# Tuning a nanobody against a PH domain

The target is the PH domain of FYVE, RhoGEF and PH domain-containing protein 3 from Pongo abelii: ELIKEGQIQKLSAKNGTPQDRHLFLFNSMILYCVPKLRLMGQKFSVREKMDISGLQVQDIVKPNTAHTFIITGRKRSLELQTRTEEEKKEWIQIIQATIE

The starting nanobody is: QVQLQESGGGLVQPGGSLRLSCAASGFTFSKSSLSWVRQAPGEGREWVSSIDSSGGPTYYADSVKGRFTIARDNVKNTLYLLMDSLKSDDTAVYYCAKYTIERDGRVITQYWGQGTQVTVSS

Structure prediction before any mutation:
Amino acid sequence: ELIKEGQIQKLSAKNGTPQDRHLFLFNSMILYCVPKLRLMGQKFSVREKMDISGLQVQDIVKPNTAHTFIITGRKRSLELQTRTEEEKKEWIQIIQATIE
Amino acid sequence: QVQLQESGGGLVQPGGSLRLSCAASGFTFSKSSLSWVRQAPGEGREWVSSIDSSGGPTYYADSVKGRFTIARDNVKNTLYLLMDSLKSDDTAVYYCAKYTIERDGRVITQYWGQGTQVTVSS
């Protein structure tokens, strides 16, 4: 069952460059996706499936990087950026509630 | 063929109310979770609310909590958004949305209709 979805930026681990991505939050998993152009609805390529079981979310406050947070699964972490601080807090809160 | 058709938008003053409807066909409505998303001028698309296929669990963006109510009628295959206490920030085109995950899990598809315009201005 879908809980929330939205556009998000992923910060490149190498140089911090923002990359356009999309998140889908379900009750059991997060799908981390790349948007694609299609004629029948908007399609997204799934780059990572992260199970809610064992997932951690962390608010990150850095002087030079605003509106960021990290989600950490069993295999990797993703550093994500939103357009506003309010959007960041909303993602953190709803992901935290889904974990619990 | 998935079809979604939004209606019920209009011009209202701040503090006003509207009820949006979404007529759905081409899929098993009662087995699908559904959502409302909106797009304001010059902005990206913003998730507003979701409802479980059973009609039980509902979820809301913080910006609309306490003011908007999502509901569904699985007999009429219709999704609703009741909007109260409207603000200028709520001005947007509103879309109802459905998602399908392909069997191999590698692609997810989002469908939406043509949208309905909601304008909140004094």

The site combines the target's N-terminal stretch, Glu1 to Glu5, with hydrophobic strand residues such as Phe24 and Phe26 and a segment from Gly41 to Val46. The nanobody's CDR1, CDR2 and framework meet the N-terminal stretch, while CDR3 reaches the hydrophobic residues and pairs its backbone with that last segment. Numbering runs sequentially along each chain.

All structures and binding effects here are computed, not measured. Each mutant is compared with the parent sequence, meaning the best design so far.

## 1. What does T109H do?

T109H is predicted to weaken binding sharply. In the parent sequence, Thr109 of CDR3 lies against target Gly41 and Lys43 and hydrogen-bonds to the lysine. A histidine ring may be too bulky here, but the mutant cannot be placed reliably on the target, so that remains an inference.

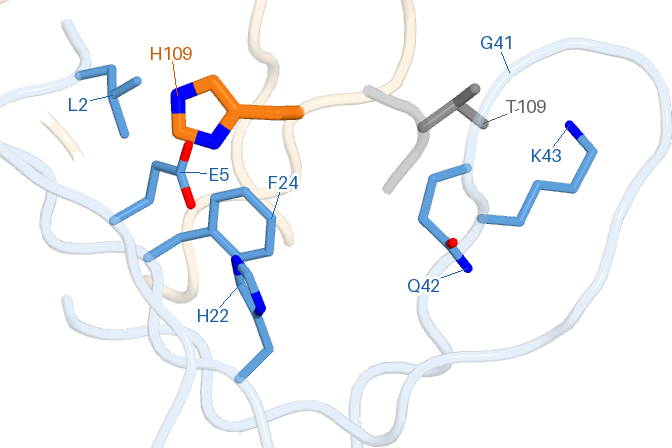
T109H is overlaid on the parent's pose near target Gly41, Gln42 and Lys43, with the old side chain gray, the new one orange and target residues blue. These views use one predicted model apiece and draw its polar contacts as dashes; a bond that most other predictions lack is treated as absent in the text.

## 2. How does I108V+Q110R fare?

This CDR3 pair gives a predicted gain and becomes the parent sequence. Val108 keeps the backbone hydrogen bond to target Phe44 and the contact with Phe24, but gives up isoleucine's packing against Phe26 and Phe44.

Arg110 turns glutamine's hydrogen bond with target Glu5 into a salt bridge, rests against Phe44 and bonds to the Gly41 backbone, while retaining the backbone link to Gln42. A long, positive side chain plausibly suits this acidic and aromatic corner, though neither swap can be credited alone.

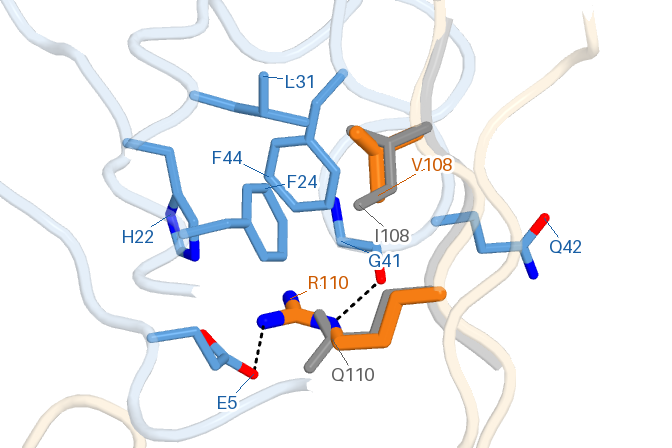
I108V+Q110R is shown with target Glu5, Phe24, Gly41, Gln42 and Phe44.

## 3. What happens with D52S?

D52S is predicted to improve binding and is carried forward. Asp52 in CDR2 presses a negative charge against target Glu1, whereas the smaller, neutral serine only grazes it. Relief of charge repulsion is the likely explanation.

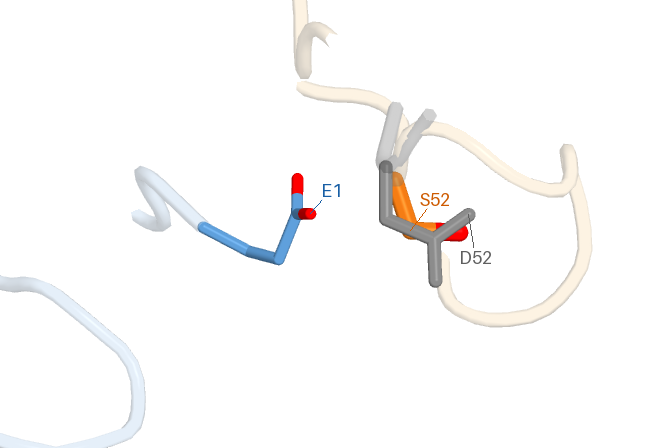
D52S is shown beside target Glu1.

## 4. What about Y99F+R110G?

Predicted binding is about the same, so the parent sequence stays. In CDR3, Phe99 loses tyrosine's hydrogen bond to target Glu5 but keeps its packing and adds Phe44. Gly110 retains only the backbone bond to target Gln42. New contacts, from binder Val108 to target Phe44 and binder Trp112 to target Gln42, may offset the missing salt bridge.

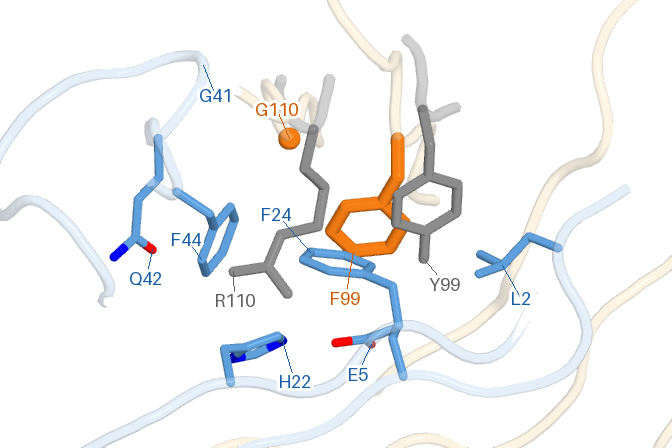
Y99F+R110G is shown with target Leu2, Glu5, Phe24, Gln42 and Phe44.

## 5. What does R106L change?

R106L leaves predicted binding essentially unchanged and is not kept. This CDR3 position holds target Val46 through a backbone-to-backbone hydrogen bond, which leucine makes just as arginine does.

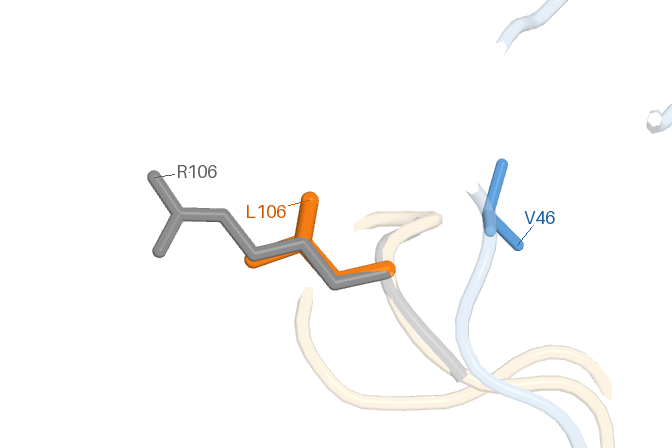
R106L is shown next to target Val46.

## 6. How does R106L+R110G compare?

The pair is predicted to be neutral. Both backbone bonds, to target Val46 and Gln42, survive the loss of the arginine side chains. Binder Val108 and Trp112 again pick up contacts, perhaps compensating, while binder Trp47 and Ser50 stop packing against target Ile3.

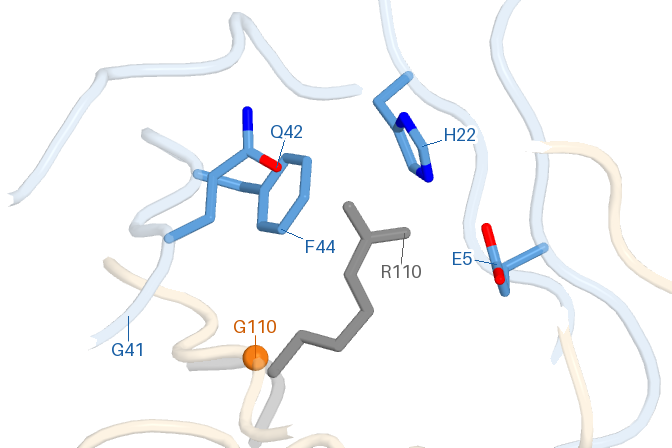
The R110G swap is shown with target Glu5, Gly41, Gln42 and Phe44.

## 7. What is the effect of V107T?

V107T brings no clear predicted gain or loss. Valine and threonine have similar branched shapes, and either one at this CDR3 position leans on target Lys43. The added hydroxyl finds no steady partner on the target.

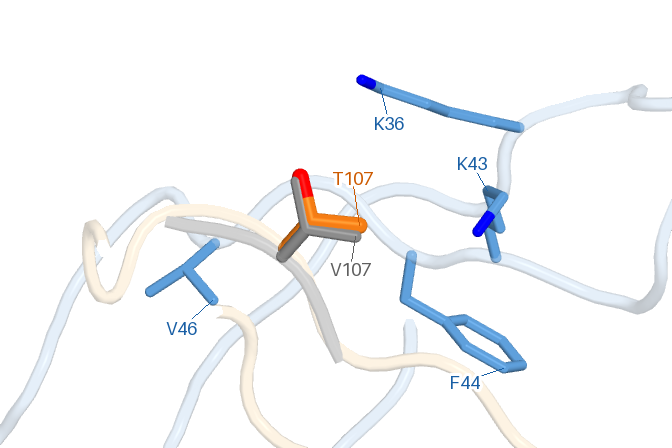
V107T is shown among target Lys36, Lys43, Phe44 and Val46.

## 8. What comes of S33A+R106L?

Predicted binding holds level. Ala33 in CDR1 still touches target Glu1 but cannot make serine's hydrogen bond to the Leu2 backbone. Binder Leu106 preserves the link to target Val46. The serine's bond appears dispensable in this setting.

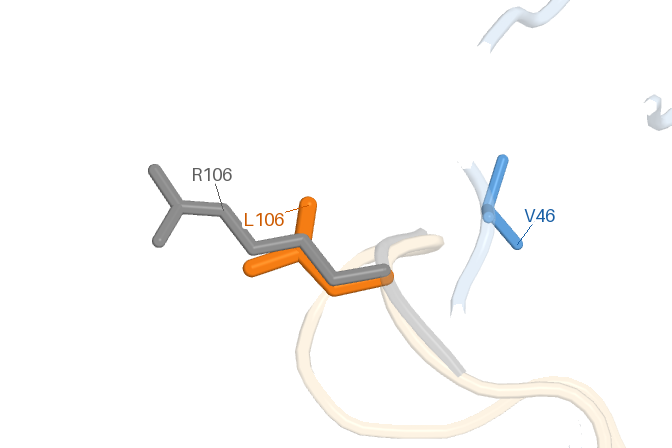
The R106L swap is shown with target Val46.

## 9. How does S35V+R110G do?

This mutant roughly matches the parent sequence in predicted binding. In CDR1, Val35 settles against target Leu2, which serine hardly reaches. Gly110 gives up arginine's side-chain contacts, while binder Tyr99 and Val108 gain packing against target Phe44. These changes may cancel, or each may matter little.

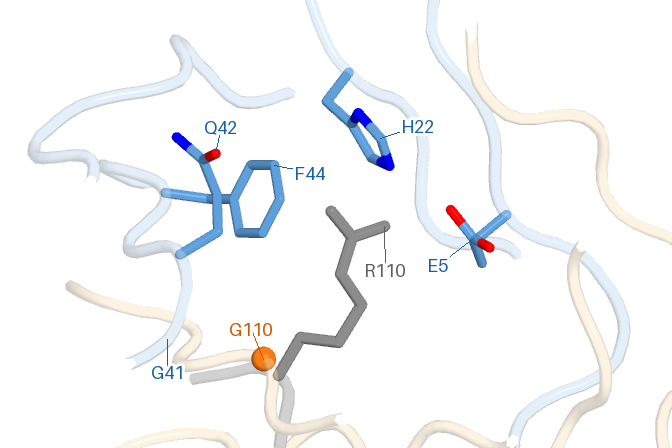
The R110G swap is shown near target Glu5, Gln42 and Phe44.

## 10. What does Y99F+V107T do?

The two swaps make little predicted difference. Phe99 still lies against target Leu2, Glu5 and Phe24, without the hydrogen bond to Glu5, and binder Thr107 stays on target Lys43. At position 99, the hydroxyl seems optional.

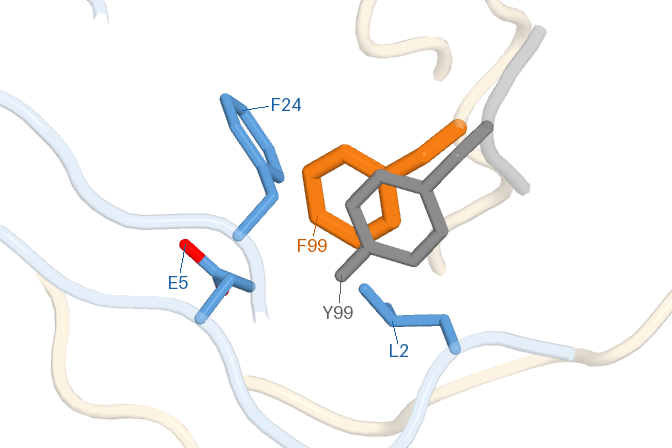
The Y99F swap is shown with target Leu2, Glu5 and Phe24.

## 11. How does T109H behave in the current parent sequence?

T109H again produces a large predicted loss. Binder Thr109 touches and hydrogen-bonds to target Lys43, whereas the histidine mutant has no dependable bound arrangement. The same result in two backgrounds suggests that threonine's size or hydroxyl matters.

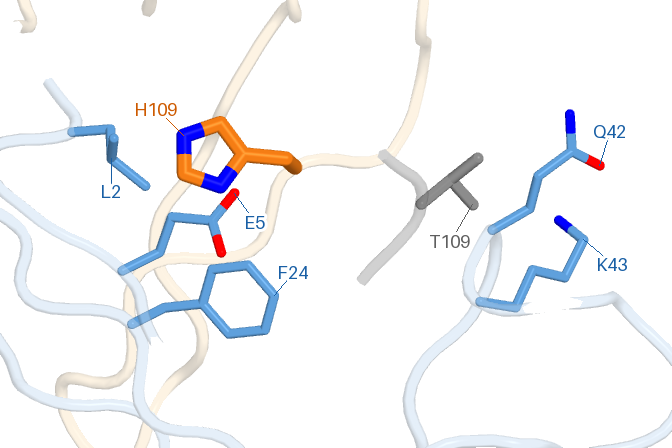
T109H is overlaid on the parent's pose near target Gln42 and Lys43.

## 12. What happens with T100D+V107T?

Predicted binding hardly moves. Neither threonine nor aspartate at CDR3 position 100 makes a lasting target contact, so the added charge probably has little to act on. Binder Thr107 keeps valine's contact with target Lys43.

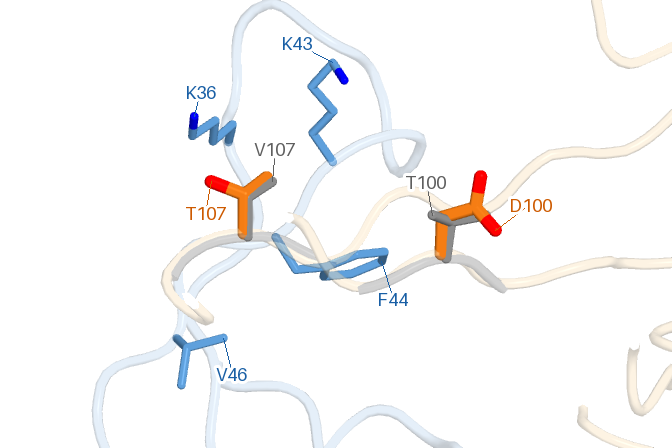
T100D+V107T is shown with target Lys36, Lys43, Phe44 and Val46.

## 13. What about S33A+R110Q?

Together these swaps are predicted to impair binding severely. Ala33 loses the bond to target Leu2 and only brushes Glu1. Gln110 trades the salt bridge with target Glu5 for a hydrogen bond and lets go of Gly41 and Phe44.

Other mutants tolerate losing either Ser33 or Arg110, so loosening both places at once may be the problem. The contacts do not settle it.

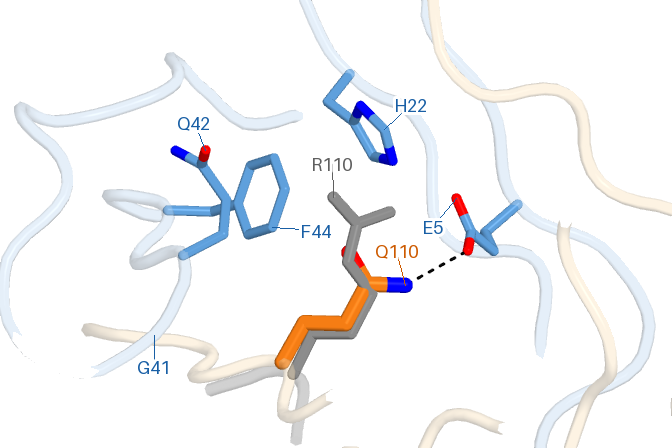
The R110Q swap is shown with target Glu5, Gly41, Gln42 and Phe44.

## 14. How does R106Y+R110K fare?

This mutant is predicted to weaken binding. Tyr106 keeps the backbone bond to target Val46. Lys110 preserves the salt bridge to target Glu5 and the contact with Phe44, but lacks arginine's bond to Gly41. Glycine lacks that bond too and is tolerated, so the cause is unclear and could involve either swap.

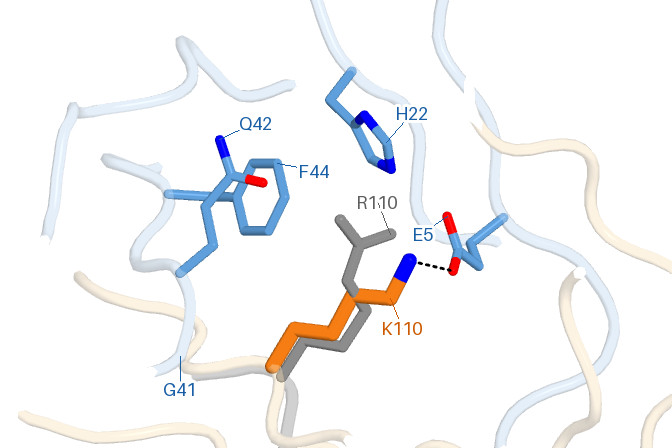
The R110K swap is shown with target Glu5, Gly41, Gln42 and Phe44.

## 15. What does S33A do alone?

On its own, S33A is predicted to be neutral. Alanine stays against target Glu1 and drops the bond to the Leu2 backbone. The predicted loss in mutant 13 therefore seems to come from R110Q or from the combination.

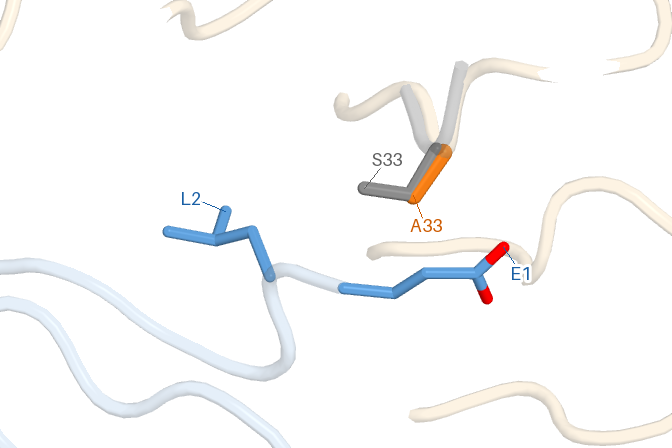
S33A is shown beside target Glu1 and Leu2.

## 16. And what does S33E do?

S33E causes a steep predicted loss. Glu33 keeps the bond to the target's Leu2 backbone but brings a longer, negative side chain against Glu1. Binder Ser53 loses its backbone bond to target Glu1, and binder Trp47 and Ser50 lose packing against target Ile3. Repulsion and crowding are plausible causes, since small, neutral alanine is tolerated.

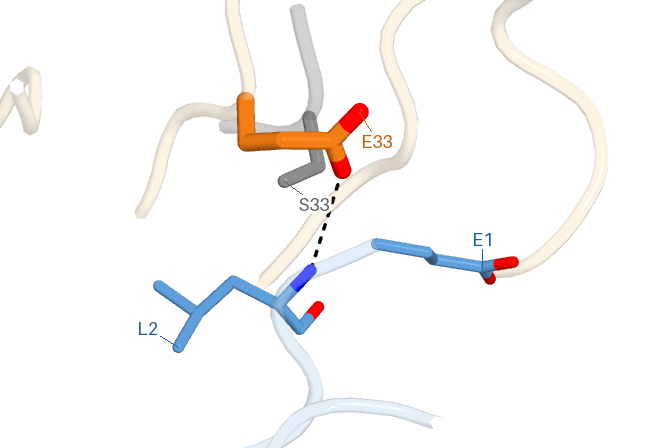
S33E is shown beside target Glu1 and Leu2.

## 17. What comes of S50Y+R110I?

The pair is predicted to weaken binding greatly. Tyr50 in CDR2 touches target Leu2 and Ile3 but forfeits serine's bond to the Ile3 backbone, and binder Trp47 comes away from target Ile3 and Glu5. Ile110 meets target Phe24 and Phe44 but cannot form the salt bridge. The large tyrosine may disturb the fit, though the swaps are not tested separately.

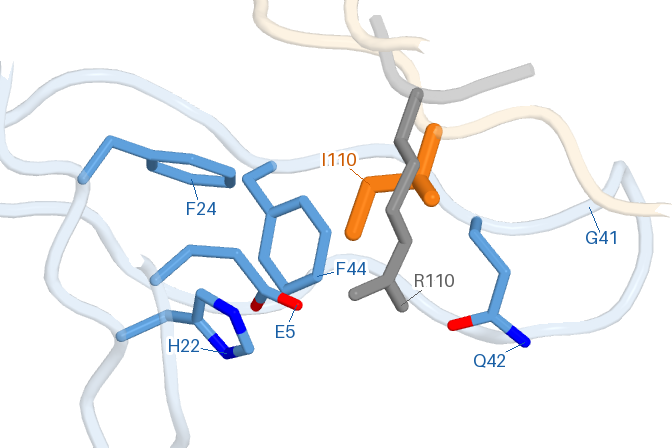
The R110I swap is shown with target Glu5, Phe24, Gln42 and Phe44.

## 18. How does Y99D+T109I compare?

The result is a large predicted loss, with no trustworthy model of the complex. Asp99 removes the ring that covers target Leu2 and Phe24 and would put an acid near Glu5. Ile109 lacks the hydroxyl for bonding to target Lys43. Either swap, or both, could be responsible.

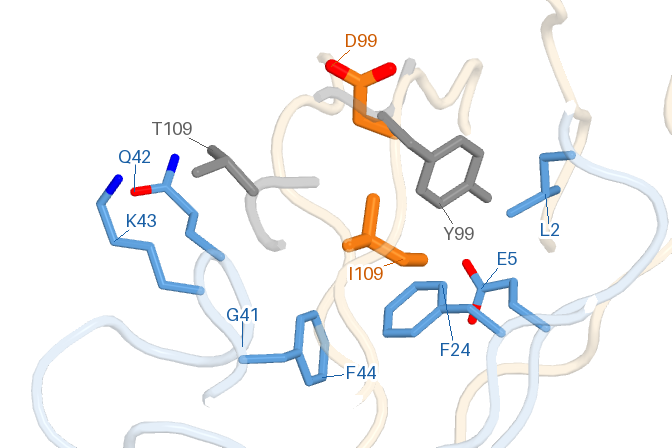
Y99D+T109I is overlaid on the parent's pose near target Leu2, Glu5, Phe24 and Lys43.

## What this target wants from a binder

The best design carries D52S+I108V+Q110R: QVQLQESGGGLVQPGGSLRLSCAASGFTFSKSSLSWVRQAPGEGREWVSSISSSGGPTYYADSVKGRFTIARDNVKNTLYLLMDSLKSDDTAVYYCAKYTIERDGRVVTRYWGQGTQVTVSS

It is predicted to bind far better than the starting nanobody, with moderate confidence in the modelled interface.

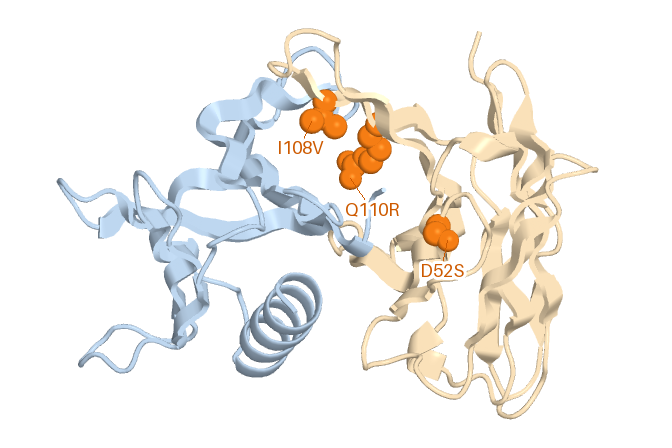
The final complex shows the target in pale blue and the binder in pale orange, with the D52S, I108V and Q110R side chains as orange spheres.

The predictions favor a CDR3 whose backbone at positions 106, 108 and 110 pairs with target Val46, Phe44 and Gln42. They favor keeping binder Thr109 beside target Lys43 and an aromatic ring at binder position 99 over target Leu2 and Phe24. Position 106 accepts arginine or leucine, and 107 accepts valine or threonine.

Binder Arg110, introduced together with Val108, pairs with target Glu5. That salt bridge is not the whole story, because mutants with glycine there hold level, while those with glutamine, lysine or isoleucine show predicted losses, always alongside another swap.

Near the target's N terminus, the predictions favor small, uncharged binder residues: serine or alanine at 33, and serine at 50 and 52. They argue against acids close to target Glu1 and histidine at binder position 109. Less certainly, since the evidence comes from paired swaps, they also disfavor tyrosine at 50, aspartate at 99 and isoleucine at 109.